# Side-chain swaps in a nanobody modelled against RspR

The target was RspR, a helix-turn-helix transcriptional repressor from Actinomycetes; the sequence used may represent one domain of the protein. The site was a largely helical surface combining aromatic, polar and charged side chains.

Target sequence: MADPGTQPTARADVTAHIRTAILNGEFAPHQRLIEADLTDQFGASRAAVRTALLTLSGEGLIERLPNRGARVRAISVEEAVEIVEVRVRLESLVARKAAEAVTDEEAAELEELRERIQSAVAASDLGTYAATHQELDRTVRRISRHATATQLLERLQAQSARHQFRLGFLPGRAATSAPEHIAIIDAIIARDPDAAEAATRAHLEGVLTLLRTLG

Starting nanobody (VHH): QVQLQESGGGLEQAGDSLRLSCAASGLISGGNGMGWFRQAPGKEREFVAYIDTVDGGTYYTNSVKGRFTISRDNAKNTVYLQMNSLKPEDTAVYYCARLVITTYGGYNEEKSYWGQGTQVTVSS

The two are predicted to dock like this:
């Protein structure tokens, strides 16, 4: 974990460590995070911890408190629905831009991802499917060259990661969603921005429907 | 550090019931959730049930829905799997797990915490 006793952990390292602790449950939802405790636990300077908490607050994983502390946010299903409602618009824009900007080399990357999705579903390999879906999201955003939407989407996904994770356990989810991802890939490769936007919207409206069943 | 210990496995007949327990020790404070997975001979490990520790939401693979119930006792830091109407196809090693969630909503199996497994065998 931390590299105890040699030197203070750098700011970026502390941020990643606290983020991981939040996501894996070492820091429980609603738990108070005290700067002094974090400096001791991660072997980091107070300035590095304060900066990390500011960063994590901007990511929506914690909320700052009036004194020098923070609390881990527990995102409700209702908040996750609101996040995905915003994502519908941003992801649709990103998909449209990707279809407009895709190069032949990038289209080949998408073809490879398409094949990996099909293989993972055929093998019932949910871990590989989830990892490939994550790589697809990053790839489409990179192809879009839309830095503002990409930055916003990364923040929104980090906030709702727990609920996205839960959707993966719904029976038949991979078999249902894989054709939807393939439709997005195919539209981008075809350089059809309207189709890319429509496929993305249809997929995410389906996500909204399922997310509401978690309540 | 984090240790998960399953118990309650055994040999049962079809139609019987069995209750598995998973006691958690170490630094686990309840986090995002706990789950049960199983691995039958010659097959890959598969998801069985999951319980979210924040809002108590439960999730089941289709083949066990309606027959299995996952529950949690926060005071004992223990998760249970009540297995009713057992079938021979439920025969497997059952693993309790604490999954490490990624920021994109997946999980890292290698960094997750797994119990040693408990054998459940269901005969006709």
């Amino acid at each position: 974990m931390a590299d105890p006793g040699t030197q203070p952990t750098a700011r970026a390292d502390v941020t990643a460590h606290i983020r991981t602790a939040i996501l894996n449950g070492e820091f429980a939802p609603h738990q108070r995070l005290i700067e002094a405790d974090l400096t001791d636990q991660f072997g980091a300077s107070r300035a590095a911890v304060r900066t990390a908490l500011l960063t994590l607050s901007g990511e929506g994983l914690i909320e700052r408190l009036p004194n020098r502390g923070a609390r881990v946010r527990a995102i409700s299903v209702e908040e996750a629905v609101e996040i995905v409602e915003v994502r519908v618009r941003l992801e649709s824009l990103v998909a449209r831009k990707a279809a407009e900007a895709v190069t032949d080399e990038e289209a080949a990357e998408l073809e490879e991802l398409r094949e990996r999705i099909q293989s993972a579903v055929a093998a019932s390999d949910l871990g590989t499917y989830a990892a490939t879906h994550q790589e697809l999201d990053r790839t489409v955003r990179r192809i879009s060259r839309h830095a503002t939407a990409t930055q916003l989407l990364e923040r929104l996904q980090a906030q709702s990661a727990r609920h996205q994770f839960r959707l993966g356990f719904l029976p038949g989810r991979a078999a249902t969603s894989a054709p939807e991802h393939i439709a997005i890939i195919d539209a981008i490769i075809a350089r059809d921005p309207d189709a890319a936007e429509a496929a993305t919207r249809a997929h995410l409206e389906g996500v909204l429907t399922l997310l509401r069943t978690l309540g | 550090q984090v240790q998960l210990q399953e118990s309650g496995g055994g040999l049962e007949q079809a139609g019987d019931s069995l209750r598995l327990s998973c006691a958690a020790s170490g630094l686990i404070s309840g986090g995002n959730g706990m789950g049960w997975f199983r691995q039958a001979p010659g097959k890959e490990r598969e998801f069985v049930a999951y319980i979210d520790t924040v809002d108590g939401g439960t999730y089941y693979t289709n083949s066990v829905k309606g027959r299995f119930t996952i529950s949690r006792d926060n005071a004992k830091n223990t998760v249970y799997l009540q297995m009713n109407s057992l079938k021979p196809e439920d025969t497997a090693v059952y693993y309790c797990a604490r999954l490490v969630i990624t920021t994109y909503g997946g999980y890292n199996e290698e960094k997750s915490y797994w119990g040693q497994g408990t054998q459940v065998t269901v005969s006709s």

All structures and effects came from computational prediction, and none was measured in the laboratory. Residues were numbered sequentially along each chain, without an antibody numbering scheme.

In the starting model, the nanobody's CDR2 and CDR3 loops met target Phe165, Phe169, Arg162 and Arg166, while CDR1 and CDR3 reached target Leu23 and Asn24. Each variant was built on and compared with the parent sequence, meaning the best design up to that point. Swaps always refer to the nanobody and were carried forward only where stated.

## Tyr50Arg

Tyr50, in CDR2, lay against target Phe165 and Phe169. With arginine in its place, predicted affinity fell sharply, and no reliable binding mode emerged. The swap probably sacrificed aromatic packing while bringing positive charge toward target Arg162 and Arg166.

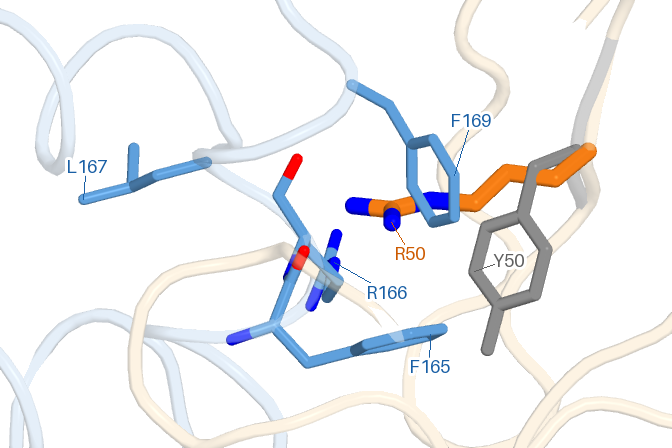
Tyr50Arg overlaid on the parent pose near Phe165, Arg166 and Phe169, with the old side chain gray, the new one orange and target residues blue. Throughout, dashed lines are the polar contacts of just the one model drawn; a bond that most other predictions lack is treated as absent in the text.

## Thr53Ser + Thr103Glu

Thr53 in CDR2 had no persistent target contact, and Thr103 in CDR3 touched target Leu23. Computed binding went up, making this variant the parent sequence. Ser53 also lacked a stable partner, whereas Glu103 rested against target Ala158. Glutamate's longer reach may have helped, although the two swaps were not separated.

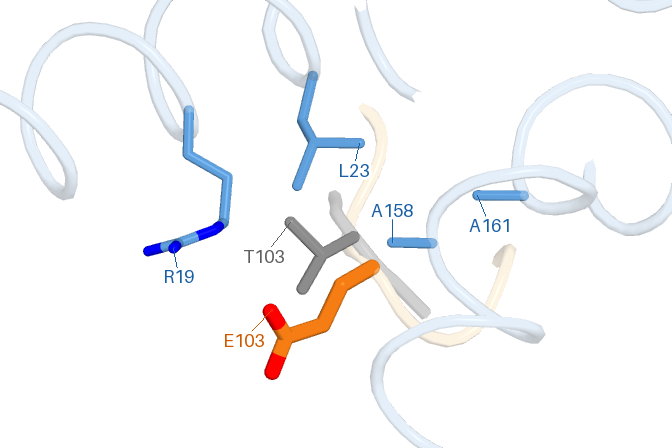
Thr103Glu with target Arg19, Leu23, Ala158 and Ala161.

## Leu99Met + Ile101Phe

Both CDR3 residues contacted target Phe165, and Ile101 also met target Ala161. The pair was predicted to destabilize the complex severely, leaving its geometry uncertain. Both replacements were hydrophobic, which suggested that side-chain shape mattered at one or both positions.

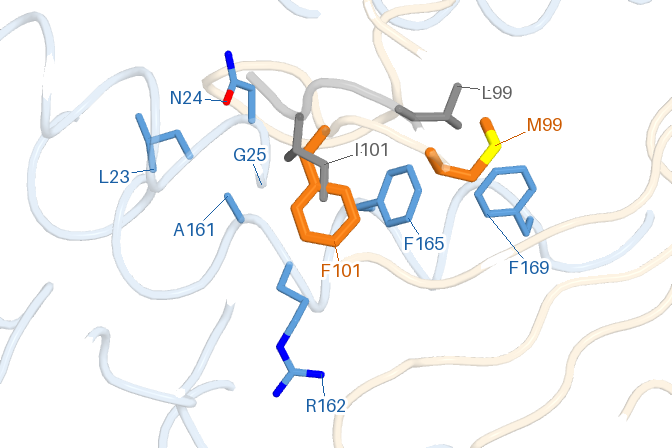
Leu99Met + Ile101Phe with target Leu23, Asn24, Ala161 and Phe165.

## Val100His

Val100 in CDR3 sat against target Asn24. Histidine brought a large fall in predicted affinity, and the nanobody could not be placed reliably. The bulkier, more polar ring may have been hard to fit where a compact valine had been.

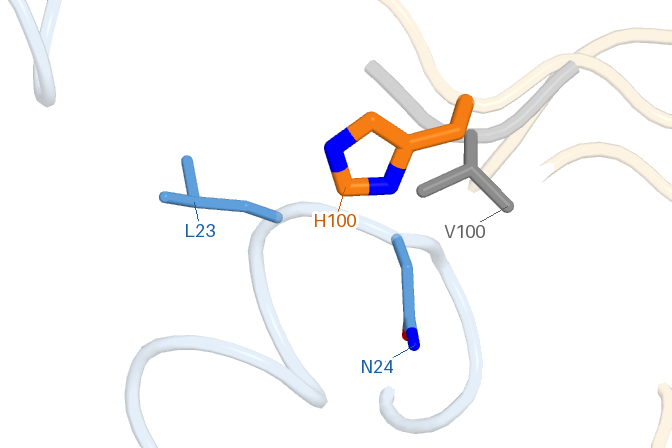
Val100His overlaid on the parent pose beside target Leu23 and Asn24.

## Arg98Ser + Tyr104Gln

In CDR3, Arg98 hydrogen-bonded to the backbone of target Gly25, and Tyr104 covered target Gln134, Asp137, Arg138 and Gln157. Computed binding went down steeply, with no dependable model of the complex. Losing arginine's reach, tyrosine's broad ring or both could have been responsible.

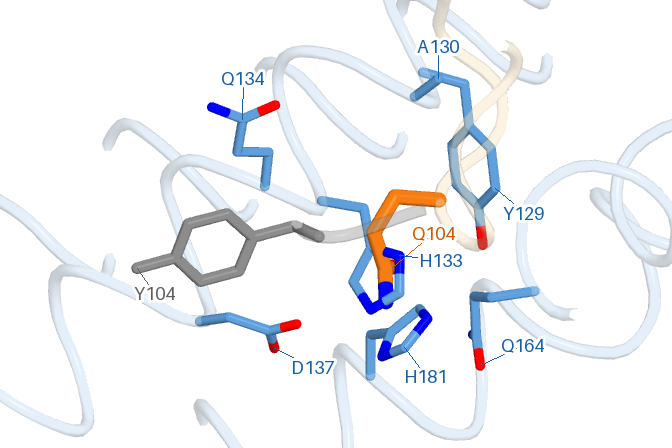
Tyr104Gln overlaid on the parent pose near target Gln134, Asp137 and Gln164.

## Asn32Gly

Asn32 in CDR1 formed a hydrogen bond with the backbone of target Leu23. Predicted affinity rose, and the swap was carried forward. Gly32 only grazed target Asn24, but nanobody Ser53 gained a hydrogen bond to that residue's backbone, and nanobody Arg98 gained packing and a salt bridge with target Glu26. Removing the side chain plausibly let the neighbouring loops settle more closely.

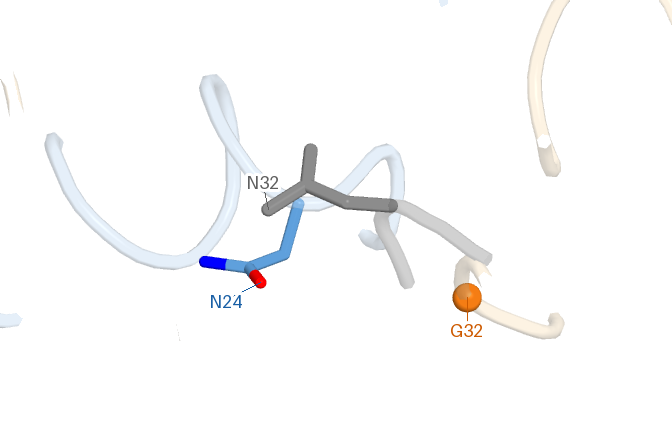
Asn32Gly beside target Asn24, with the earlier nanobody overlaid on the new pose.

## Ser29Arg + Ile101Gly

Ser29 in CDR1 hydrogen-bonded to the backbone of target Glu26. Ile101 touched target Leu23, Asn24 and Phe165, and its backbone hydrogen-bonded to Asn24. Predicted affinity fell heavily, and no clear docking arrangement remained. Glycine probably left a gap between those target residues, though the bulky arginine may also have interfered.

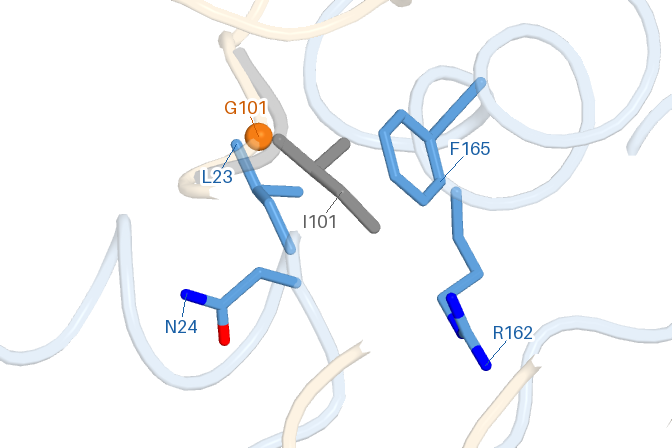
Ile101Gly with target Leu23, Asn24, Arg162 and Phe165.

## Tyr50Trp + Tyr59Arg

In CDR2, Tyr50 contacted target Phe165 and Phe169, while Tyr59 lay along target Arg166, Phe169 and Leu170. These swaps were predicted to destabilize the complex greatly, and its structure was left unresolved. Tryptophan may have been too large, or Arg59 may have been repelled by target Arg166.

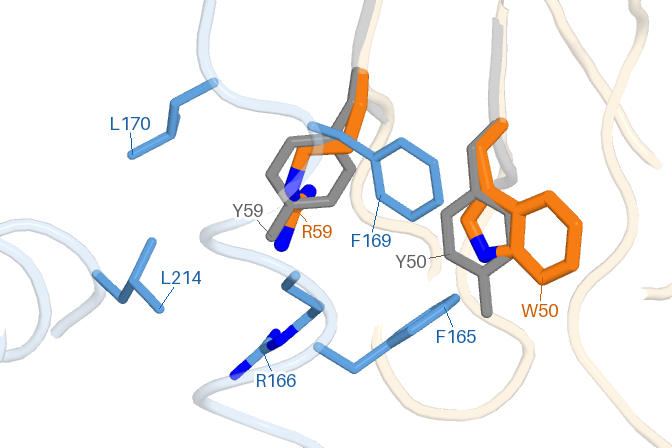
Tyr50Trp + Tyr59Arg overlaid on the parent pose near target Phe165, Arg166, Phe169 and Leu170.

## Gly57Ala + Glu109Ser

Gly57 in CDR2 had no lasting contact, and Glu109 in CDR3 sat near the similarly charged target Asp125. Computed binding went up, and both swaps entered the parent sequence. Ala57 brushed target Arg166 and Ser109 brushed target Gly127, while nanobody Asp52 lost its packing against Arg166 but kept the salt bridge. Relief of charge repulsion was a likely contributor, though neither swap was tested alone.

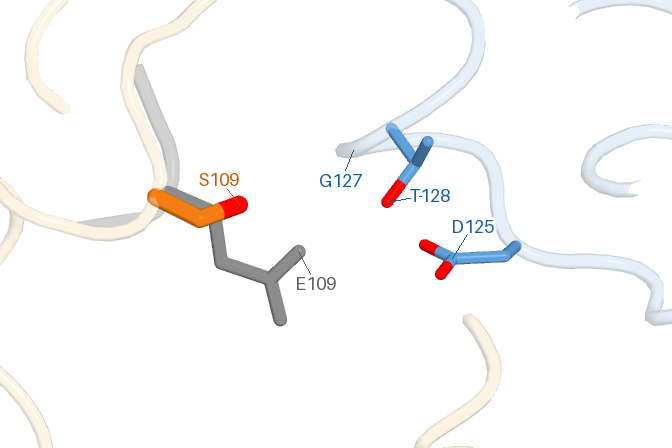
Glu109Ser with target Asp125, Gly127 and Thr128.

## Asp52Gln + Val100Gln

Asp52 in CDR2 formed salt bridges with target Arg162 and Arg166; Val100 lightly touched target Thr20 and Asn24. A steep fall in predicted affinity followed, without a trustworthy bound structure. Neutral glutamine could not supply the charge pairing, and the longer side chain at position 100 may have added crowding.

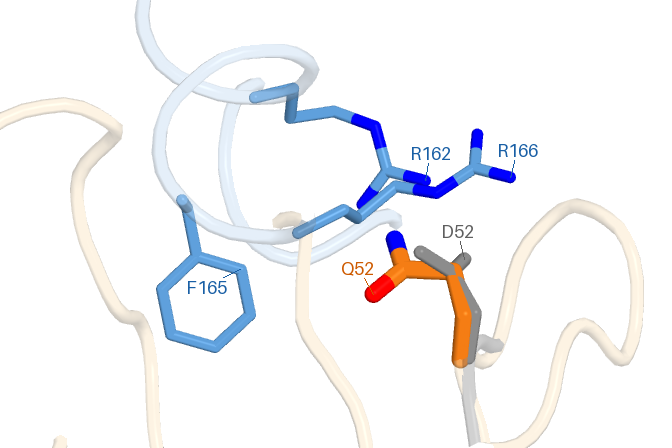
Asp52Gln overlaid on the parent pose near target Arg162, Phe165 and Arg166.

## Ser53Thr

Ser53 hydrogen-bonded to the backbone of target Asn24. Restoring the original threonine sent computed binding far down and left the nanobody's placement uncertain. Threonine had been accommodated in the starting design, when this position had no stable contact. Its extra methyl group perhaps no longer fitted once the loop engaged the target backbone.

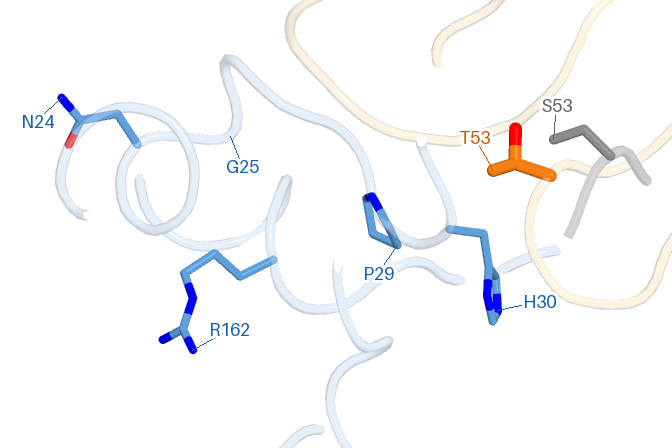
Ser53Thr with target Asn24, Gly25, Pro29 and Arg162.

## Leu27Tyr

Leu27 in CDR1 made no consistent contact with the target. Predicted affinity was essentially unchanged, and leucine was kept. Tyr27 skimmed target Glu26 and Gln41, but nanobody Arg98 lost its interactions with Glu26, and Ile101 lost contact with target Leu23. The gains and losses may have offset each other.

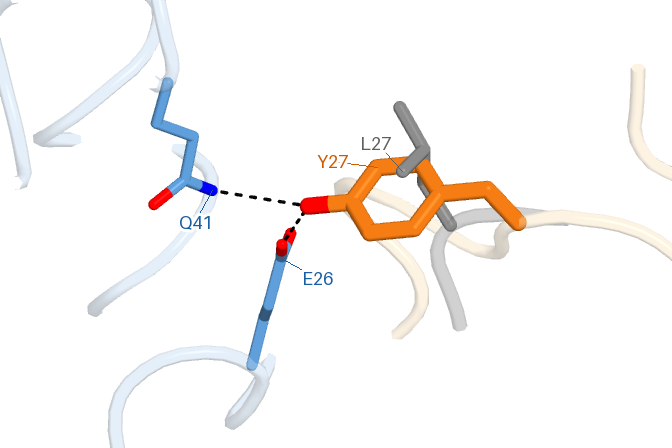
Leu27Tyr with target Glu26 and Gln41.

## Asp52Glu + Tyr104Asn

Asp52 paired with target Arg162 and Arg166, while Tyr104 spanned target Gln134, Asp137, Arg138 and Gln157. Computed binding went down. Glu52 engaged only Arg166, and Asn104 reached only Gln134. The nanobody's Ser53 hydrogen bond and Arg98 contacts with target Glu26 also disappeared. Keeping charge and polarity was apparently insufficient when side-chain dimensions changed.

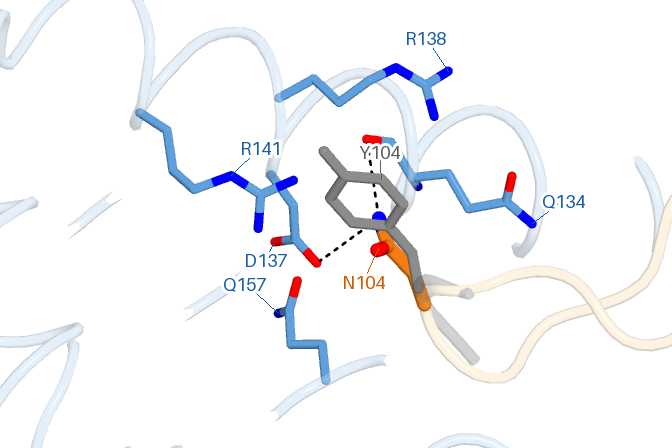
Tyr104Asn with target Gln134, Asp137, Arg138 and Gln157.

## Asp52Tyr + Ser53Ala

These CDR2 neighbours supplied the salt bridges to target Arg162 and Arg166 and a hydrogen bond to the backbone of target Asn24. The variant was predicted to destabilize the complex strongly and yielded no credible binding mode. Removing both the carboxylate and the hydroxyl probably cost the loop two polar anchors.

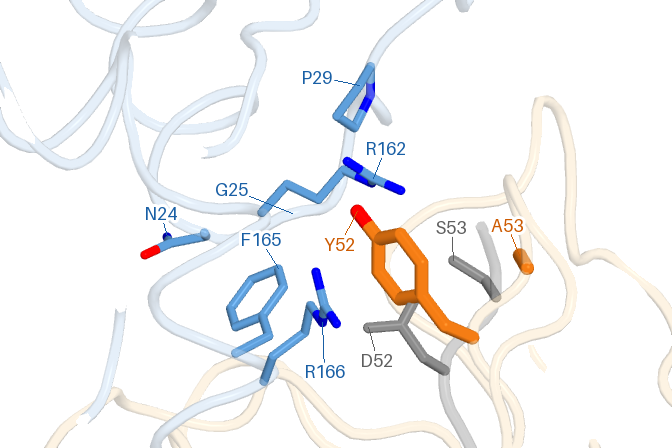
Asp52Tyr + Ser53Ala with target Asn24, Arg162 and Arg166.

## Ser29Ala + Tyr59Ile

Ser29 had marginal contact with target Glu26. Tyr59 hydrogen-bonded to target Arg166 and lay against it, Phe169 and Leu170. Computed binding held about level, so the parent sequence stood. Ala29 nestled against target Glu26 and Phe27, and Ile59 still touched Arg166 and Phe169. Nanobody Phe47 and Glu103 lost contact with target Leu126 and Gln157, respectively. Hydrophobic packing at position 59 may have sufficed, or Ala29 may have compensated.

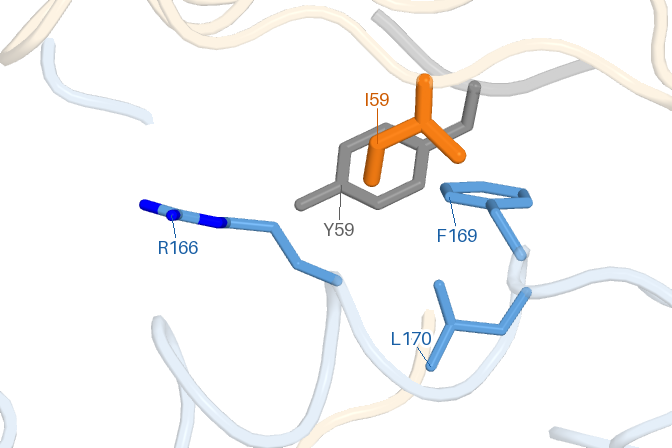
Tyr59Ile with target Arg166, Phe169 and Leu170.

## Asn108Ser

Asn108 in CDR3 had no regular partner on the target. Serine was predicted to stabilize the complex and was retained. It made no stable contact either, but in CDR1, Ile28 met target Phe42, Ser29 met target Phe27, and Gly33 formed a backbone-to-backbone hydrogen bond with target Asn24. The effect was presumably indirect; the contacts did not reveal how it spread.

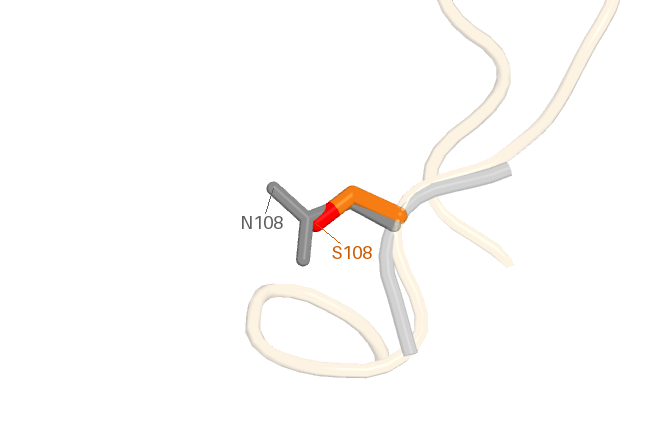
Asn108Ser, with no target residue close enough to be drawn.

## Tyr50Gly + Tyr104Phe

Tyr50 now hydrogen-bonded to target Asn24 besides contacting target Phe165 and Phe169. Tyr104 still covered target Gln134, Asp137, Arg138 and Gln157. Predicted affinity fell substantially. Phe104 preserved those contacts, whereas Gly50 made no lasting ones. The newly gained CDR1 contacts vanished, although framework Glu44 reached target Ala123. Loss of the Tyr50 ring was the likelier cause, but it was not isolated.

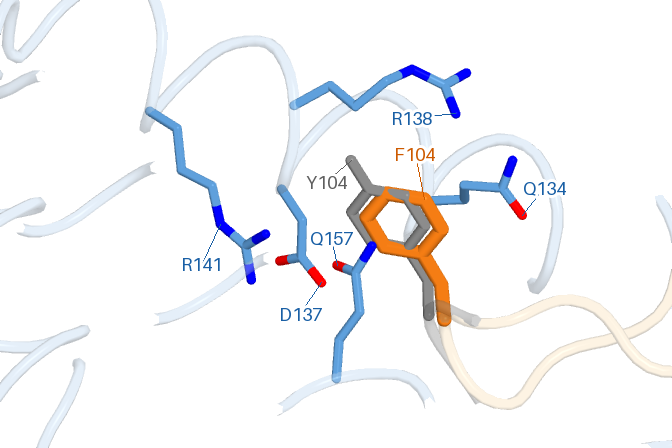
Tyr104Phe with target Gln134, Asp137, Arg138 and Gln157.

## Tyr104Asp + Tyr107Ile

Tyr104 occupied the same polar patch. Tyr107, also in CDR3, touched target Gly127, Phe165 and Phe169 and hydrogen-bonded to the Gly127 backbone. Computed binding went down drastically, with no well-defined complex. Two broad rings were lost together, and Asp104 may also have been repelled by target Asp137.

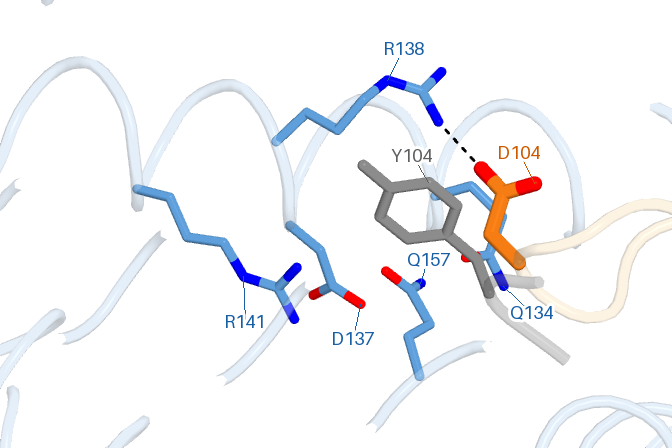
Tyr104Asp with target Gln134, Asp137, Arg138 and Gln157.

## Final design

The best design carried Asn32Gly + Thr53Ser + Gly57Ala + Thr103Glu + Asn108Ser + Glu109Ser. Its predicted affinity was far above that of the starting nanobody, and its interface was modelled with confidence.

Final sequence: QVQLQESGGGLEQAGDSLRLSCAASGLISGGGGMGWFRQAPGKEREFVAYIDSVDGATYYTNSVKGRFTISRDNAKNTVYLQMNSLKPEDTAVYYCARLVITEYGGYSSEKSYWGQGTQVTVSS

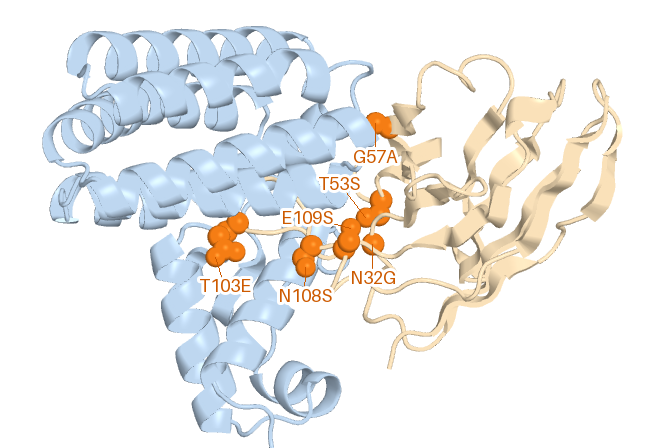
The final complex, with the target pale blue, the nanobody pale orange and side chains differing from the start as orange spheres.

## What the predictions favored

Target Phe165 and Phe169 formed the hydrophobic centre of the interface. The predictions favored covering this patch with nanobody Tyr50, Leu99, Ile101 and Tyr107, supported by Phe47 and a tyrosine or isoleucine at position 59. Nearby, target Arg162 and Arg166 were matched by short acidic side chains, nanobody Asp52 and Asp55. An aromatic ring at nanobody position 104 spanned the patch around target Gln134, with Glu103 reaching target Arg19, Gln157 and Ala158.

Around target Asn24, the models preferred small nanobody residues: Gly32, Ser53 and Val100. Nanobody Arg98 paired with target Glu26, and serines were favored at positions 108 and 109, the latter replacing an acid near target Asp125.

The predictions argued against positive charge near the target's arginine pair, extra bulk beside its Asn24, loss of the nanobody's Asp52 charge and removal of its central aromatic rings. Several of these preferences rested on paired swaps and were therefore less certain for any single position.